The target is the C-terminal oligomerisation domain of a glycosyl-hydrolase 97 protein from Bacteroidota. The site is a stretch of strands and loops where exposed aromatic side chains lie among lysines.

Target sequence: MKKVPTTWDETLFVEGYPGDYVVLARRKGNNWYIAGINAEKKPKKLKLTLPMLGGKIPLLYNTNKANEPIMQVMYVNKKGKVFVTMQPESGFVIVL

Starting design, an 83-residue helical minibinder: NPPLSTPAARAFAARVFGLLRDILENHGEELMRFVDDHLSEEDADVILEAAAILGQGREEDFSEAKAERAREILREFLPVLNQ

Predicted complex (target, then binder):
């Protein structure tokens, strides 16, 4: 992920609970950045519906069980269903 | 330490994820169309979760029952791919 905007055209709350985790989706022009942060000390499995990603092939930046960074190409179905697991006290970014 | 209970279950799941990896690498878009066009929401979730688990290196988090269902779904997909 070489360049992330510092201003945004749109910010959407996707999912989350105070003190637990949050997922936001942000748009700049035709590009989307979905970011999640897990504040809990246990892993968090998410099933998200992200229509802006439907039928697209975005990149997922996350961490594995050893807290090492990983990058994954994602094939997203037309309905925008996305599964992501966040490690404890960690997060992810999906870039379209 | 995979969460699957037996060596046989782990070997079975490994074969299912191997097949899924090959399909995603070569026919990922076709698989997504199959998911949208031919599967119930429950079955779609099985395949979509499996794909996510595979890419995140978390195959041990998949249940034996889901692996069995995923295999059945992929066996239905392969003939459609050849059409």
């Amino acid at each position: 992920m070489k360049k992330v905007p510092t201003t945004w055209d749109e910010t959407l709350f996707v999912e989350g609970y105070p003190g637990d985790y949050v997922v936001l989706a942000r748009r700049k022009g035709n590009n989307w950045y979905i970011a999640g942060i897990n504040a809990e000390k246990k892993p968090k499995k998410l099933k998200l519906t992200l229509p802006m990603l439907g039928g697209k092939i975005p990149l997922l930046y996350n961490t594995n069980k050893a807290n090492e960074p990983i990058m994954q190409v994602m094939y997203v179905n037309k309905k925008g269903k996305v599964f992501v697991t966040m490690q404890p006290e960690s997060g992810f970014v999906i870039v379209l | 330490n995979p969460p699957l209970s037996t060596p046989a279950a782990r070997a079975f799941a490994a074969r299912v994820f191997g097949l899924l990896r090959d399909i995603l690498e070569n026919h990922g878009e076709e698989l997504m169309r199959f998911v949208d066009d031919h599967l119930s929401e429950e079955d779609a979730d099985v395949i979509l979760e499996a794909a996510a688990i595979l890419g995140q290196g978390r195959e041990e988090d998949f249940s034996e029952a889901k692996a069995e269902r995923a295999r059945e779904i992929l066996r239905e997909f392969l003939p459609v791919l050849n059409q």

Nothing was measured in a lab: all structures and binding outcomes were computed.

## Variant 1

Changing binder valine 35 to threonine, glutamine 56 to tryptophan and aspartate 61 to tyrosine sharply decreased predicted affinity. Gln56, on helix 3, had hydrogen-bonded to the backbone of target Phe83 and Thr85, which a bulky indole probably could not reproduce. The binder shifted position, and none of the new residues made steady contact.

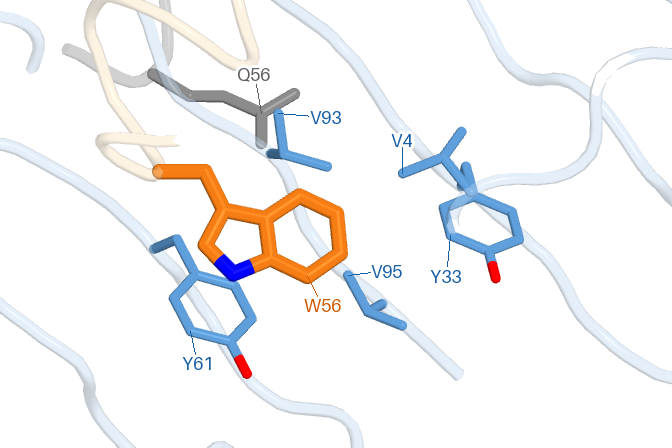
Glutamine 56 (gray) to tryptophan (orange), with the old binder overlaid on the new pose near target Tyr33 and Tyr61 (blue). Only one of the repeated predictions is pictured each time, with dashes for its possible hydrogen bonds; the text goes by what most predictions agree on, which may be fewer bonds.

## Variant 2

With leucine 48 to methionine, glutamate 49 to lysine and alanine 52 to isoleucine, the design was predicted to bind far worse. All three original helix 3 residues had touched target Phe83. No reliable complex emerged, perhaps because that ring became crowded.

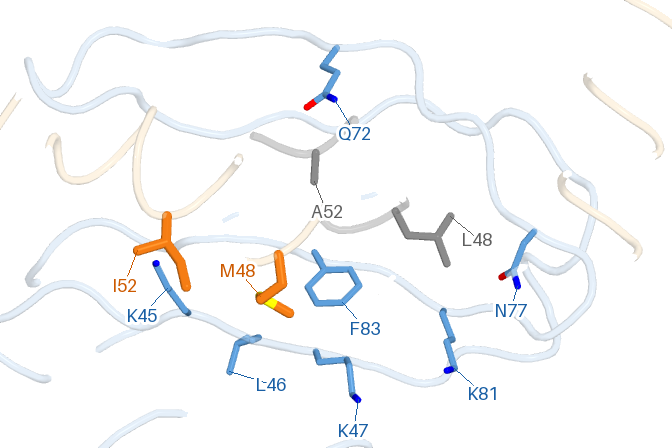
Leucine 48 to methionine and alanine 52 to isoleucine, overlaid on the earlier pose near target Phe83.

## Variant 3

Glutamate 29 to lysine, aspartate 36 to tryptophan and aspartate 45 to valine greatly decreased predicted affinity. Asp36, on helix 2, had hydrogen-bonded to target Asn77 and the Lys78 backbone, while Asp45 had paired with target Lys47 and Lys81. Removing acids from a basic site may explain why placement became uncertain.

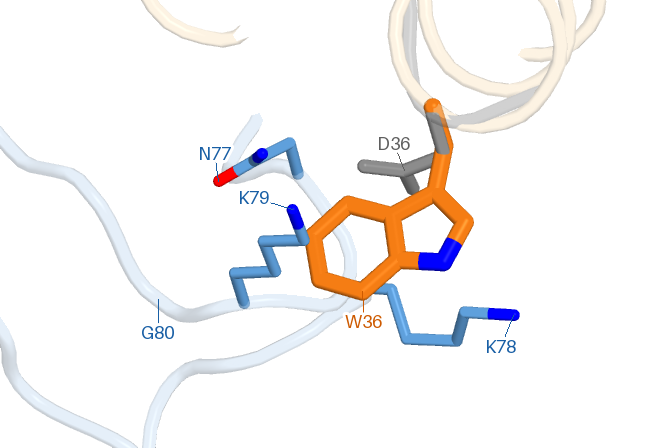
Aspartate 36 to tryptophan, overlaid on the earlier pose near target Asn77 and Lys78.

## Variant 4

Glutamine 56 to glutamate increased predicted affinity and gave the new working design. The residue left target Leu60, Ile70 and Phe83 but hydrogen-bonded to both backbone and side chain of Thr85, whose donors plausibly suited a carboxylate.

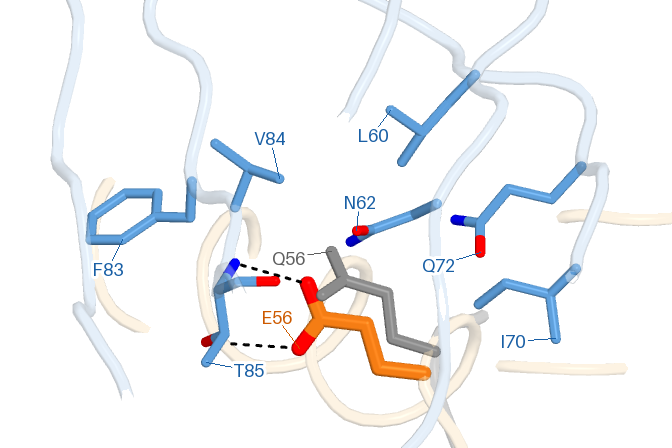
Glutamine 56 to glutamate beside target Phe83 and Thr85.

## Variant 5

After aspartate 61 to leucine, the binder was predicted to bind worse. This loop residue traded a salt bridge with target Lys65 for packing against Lys45, and binder Lys66 approached the like-charged target Lys45. Both changes probably cost electrostatic attraction.

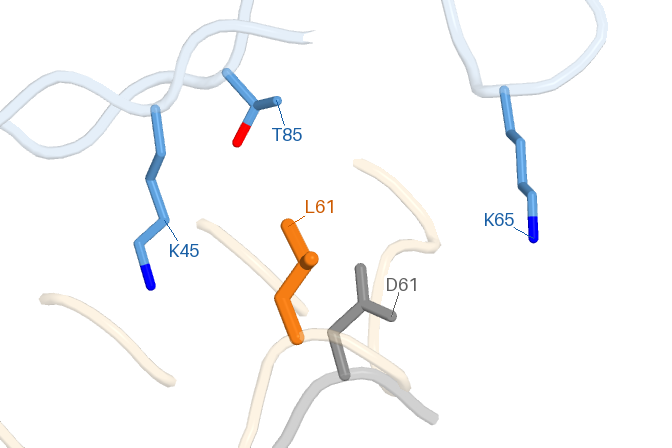
Aspartate 61 to leucine near target Lys45 and Lys65.

## Variant 6

Glycine 28 to proline, alanine 51 to glutamine and arginine 58 to glutamine increased predicted affinity and were carried forward. Pro28 and Gln51 rested against target Tyr75, with Gln51 also bonding to its backbone, though binder Glu29 lost its contacts. Gln58 hydrogen-bonded to target Lys65 and removed a positive charge near Lys45. Any of the three could have helped.

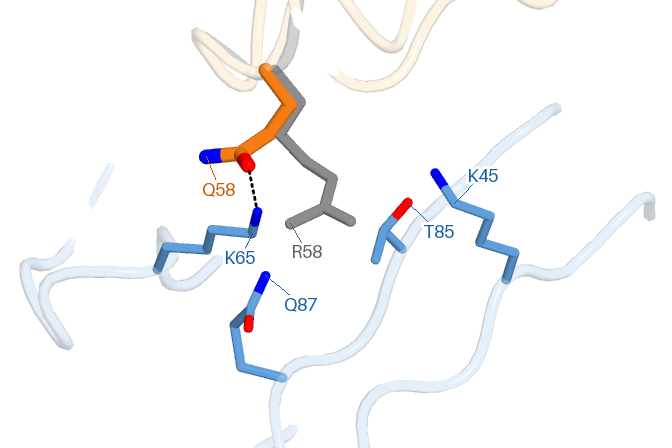
Arginine 58 to glutamine near target Lys45 and Lys65.

## Variant 7

Glutamine 58 to isoleucine left predicted affinity about level and was not kept. New packing against target Thr85 apparently offset the lost hydrogen bond to Lys65.

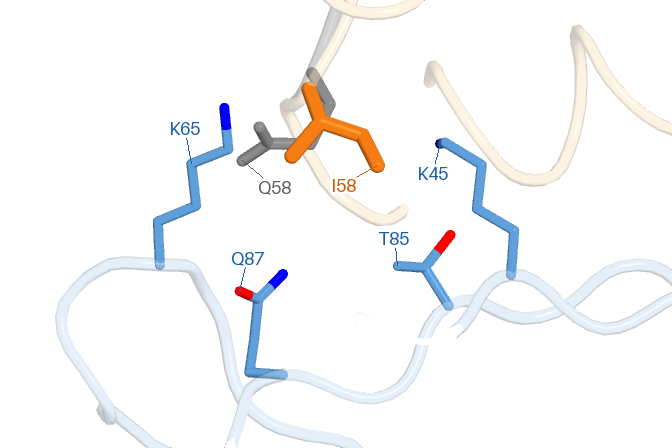
Glutamine 58 to isoleucine near target Lys65 and Thr85.

## Variant 8

The glutamine 51 to isoleucine variant was predicted to bind worse. Both the packing and the backbone hydrogen bond to target Tyr75 disappeared, suggesting that glutamine's reach and amide mattered.

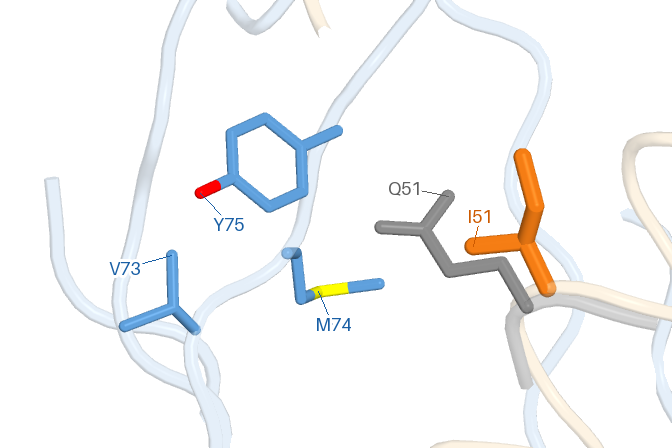
Glutamine 51 to isoleucine beside target Tyr75.

## Variant 9

Shortening glutamate 41 to aspartate made little difference to predicted affinity, so the working design stood. This helix 3 acid kept its salt bridge to target Lys81 and added a hydrogen bond there and a bridge to Lys79. The contacts did not explain the lack of gain.

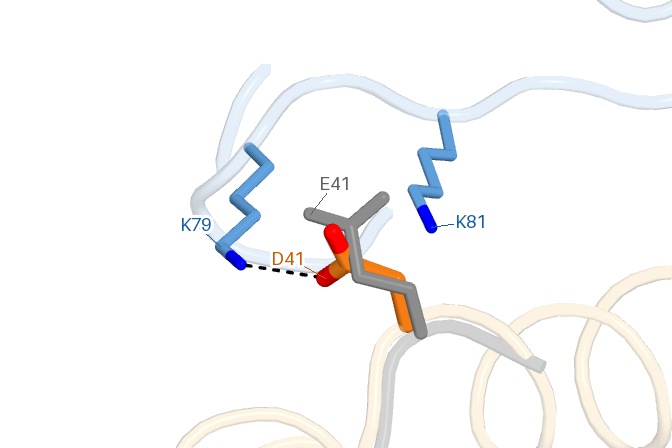
Glutamate 41 to aspartate near target Lys79 and Lys81.

## Variant 10

Combining proline 28 to isoleucine, aspartate 36 to tyrosine and glutamate 49 to isoleucine decreased predicted affinity steeply. The binder had no dependable placement. Losing Asp36's hydrogen bonds to the target's Asn77 loop was one plausible cause.

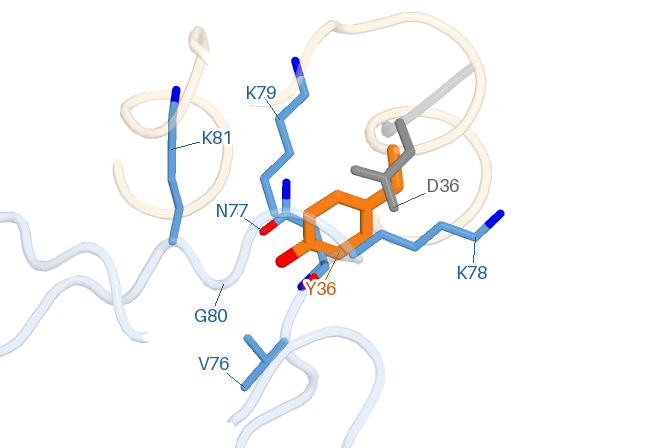
Aspartate 36 to tyrosine, overlaid on the earlier pose near target Asn77 and Lys78.

## Variant 11

A design with glutamate 41 to arginine, aspartate 45 to methionine and glutamine 51 to leucine was predicted to bind much worse. It lacked two acids that had paired with target Lys81 and the amide that had reached Tyr75, which may be why no convincing complex formed.

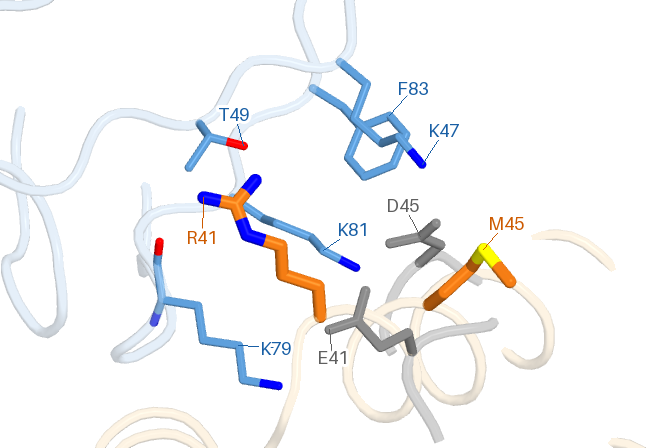
Aspartate 45 to methionine and glutamate 41 to arginine, overlaid on the earlier pose near target Lys47 and Lys81.

## Variant 12

Leucine 48 to tyrosine, glutamate 56 to glutamine and glutamate 60 to glutamine brought a large decrease in predicted affinity. Tyr48 spread onto target Tyr75 and Val76, possibly displacing binder Met32 and Asp36, which both lost target Asn77. The salt bridge from position 60 to target Lys65 also went, although Gln56 gained hydrogen bonds.

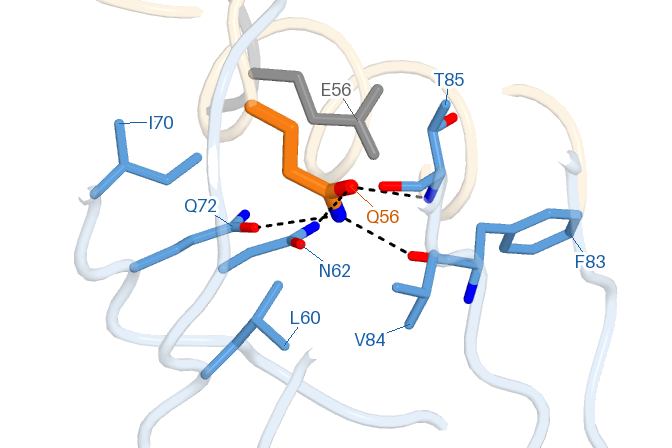
Glutamate 56 to glutamine near target Asn62, Gln72 and Thr85.

## Variant 13

With leucine 24 to methionine, methionine 32 to tyrosine and glutamate 49 to alanine, predicted affinity decreased greatly. Met24 lay against target Tyr75 and Ala49 still touched target Phe83, but Tyr32, on helix 2, no longer reached target Asn77. These modest shifts did not fully explain the drop.

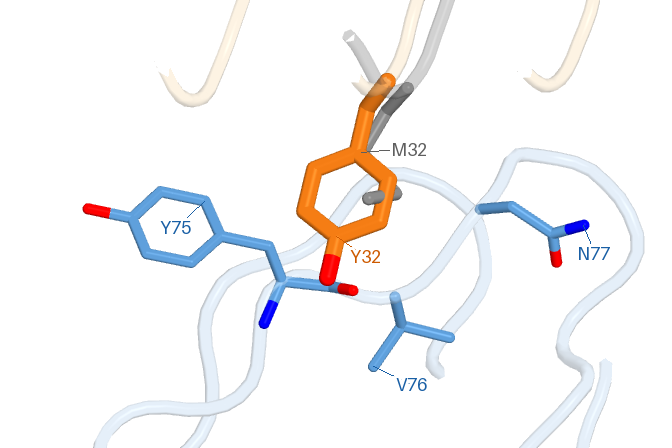
Methionine 32 to tyrosine beside target Tyr75 and Asn77.

## Variant 14

Aspartate 36 to glutamine, alanine 52 to threonine and glutamine 58 to proline produced a design predicted to bind far worse. Its position was unresolved. Lost charge near target Lys78, crowding at Phe83 or a stiffened binder loop could each have contributed.

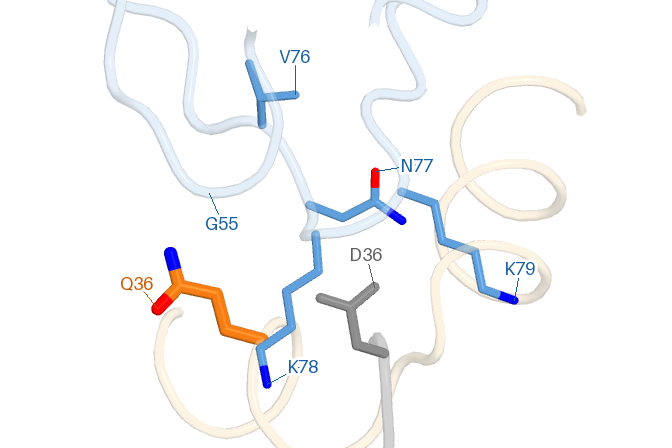
Aspartate 36 to glutamine, overlaid on the earlier pose near target Asn77 and Lys78.

## Variant 15

Isoleucine 53 to phenylalanine, glutamate 56 to glutamine and proline 79 to glutamate produced a variant predicted to bind better, which became the working design. Phe53 gained packing against target Lys45. Gln56, whose amide can both donate and accept hydrogen bonds, linked target Asn62, Gln72 and the Phe83 and Thr85 backbone. Binder Gln58 moved to target Thr85, while Glu79, on helix 4, made no lasting contact. The credit could not be separated.

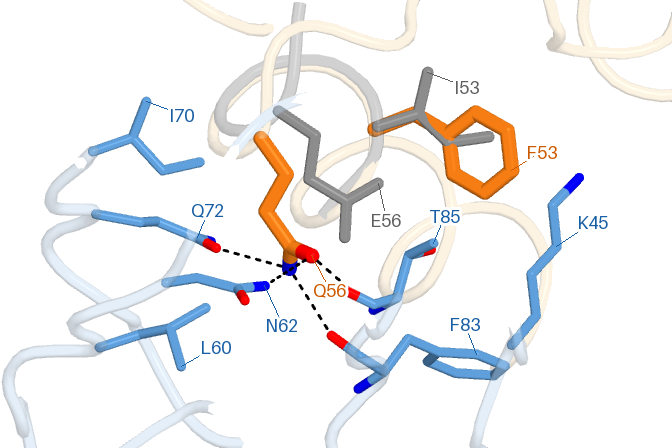
Glutamate 56 to glutamine and isoleucine 53 to phenylalanine near target Lys45, Asn62 and Gln72.

## Variant 16

Switching aspartate 45 to arginine, glutamate 49 to methionine and aspartate 61 to lysine sharply decreased predicted affinity. Positive charges replaced the partners of target Lys47, Lys81 and Lys65, so repulsion probably contributed to the absence of a reliable complex.

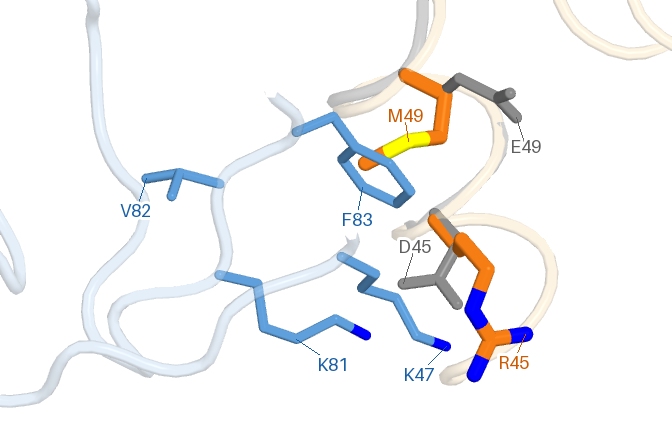
Aspartate 45 to arginine and glutamate 49 to methionine, overlaid on the earlier pose near target Lys47 and Phe83.

## Variant 17

With proline 28 to glycine, phenylalanine 53 to aspartate and glutamine 58 to valine, the design was predicted to bind about as well and was not adopted. Gly28 only grazed target Tyr75, but binder Glu29 returned to that ring. Asp53 and Glu49 formed salt bridges with target Lys45, and Val58 leaned on target Lys65 and Thr85. Gains and losses seemingly cancelled.

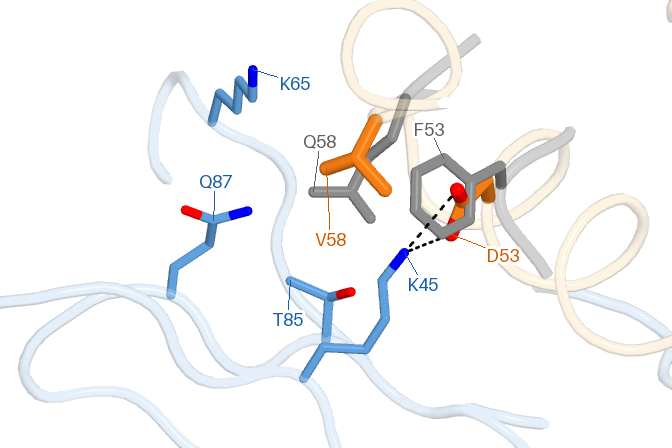
Glutamine 58 to valine and phenylalanine 53 to aspartate near target Lys45 and Thr85.

## Variant 18

Leucine 24 to lysine, leucine 48 to methionine and glutamine 56 to aspartate decreased predicted affinity. Asp56 kept only the bond to target Gln72, probably being too short for the rest. Binder Lys24 and Gln51 both lost target Tyr75, whereas Met48 preserved leucine's contacts.

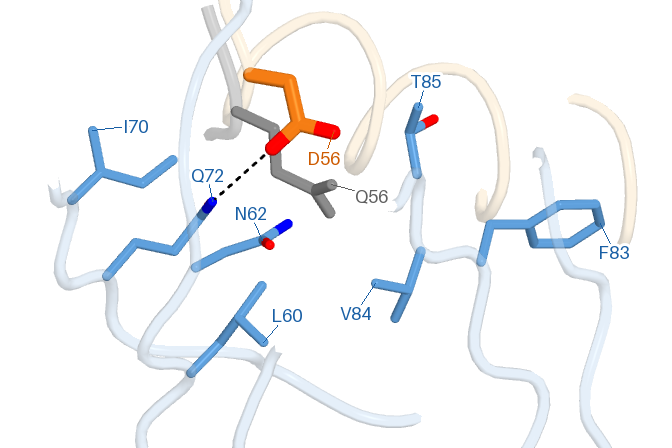
Glutamine 56 to aspartate near target Gln72 and Thr85.

## Variant 19

Leucine 24 to phenylalanine left predicted affinity essentially unchanged, and the replacement was not retained. Either helix 1 side chain could rest on target Tyr75. Binder Gln51 gained a hydrogen bond to target Gln72, while binder Asp36 lost one to target Asn77.

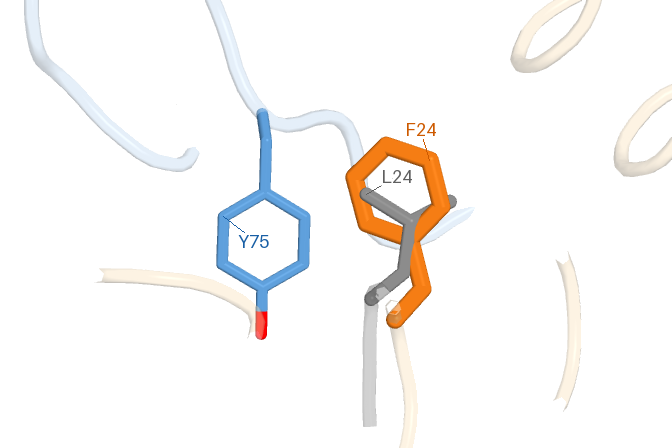
Leucine 24 to phenylalanine beside target Tyr75.

## What the target wants

Variant 15 was the best overall, predicted to bind far better than the start through a confidently modelled interface. It carried Pro28, Gln51, Phe53, Gln58 and Glu79, with the original Gln56 restored.

Final design: NPPLSTPAARAFAARVFGLLRDILENHPEELMRFVDDHLSEEDADVILEAQAFLGQGQEEDFSEAKAERAREILREFLEVLNQ

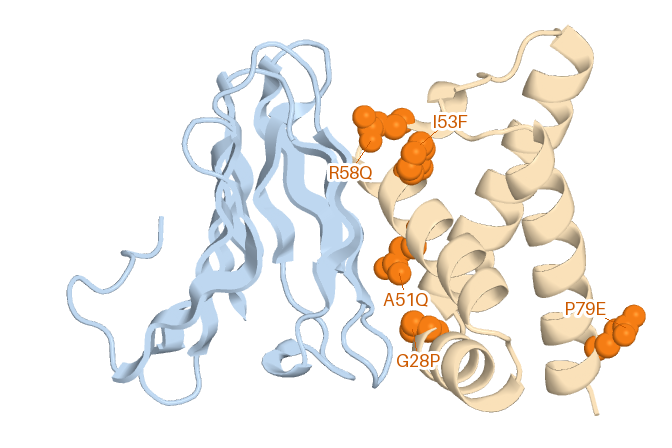
The final complex, with the target pale blue, the binder pale orange and side chains differing from the start as orange spheres.

The predictions favored close packing around two target rings: binder Leu24, Pro28, Met32 and Gln51 around Tyr75, and binder Leu48, Glu49 and a small Ala52 around Phe83. They also favored polar side chains that reached the target backbone: aspartate at binder position 36, glutamine at 51, and glutamine or glutamate at 56. Acids at 45, 60 and 61 complemented the target's lysines.

Binder positions 24, 28, 41, 53 and 58 tolerated some alternatives. The predictions disfavored hydrophobic replacements at 51 and 61. On the weaker evidence of combined replacements, they also argued against losing Asp36, putting aromatic bulk at 32, 48 or 56, and facing the target's lysines with positive charge.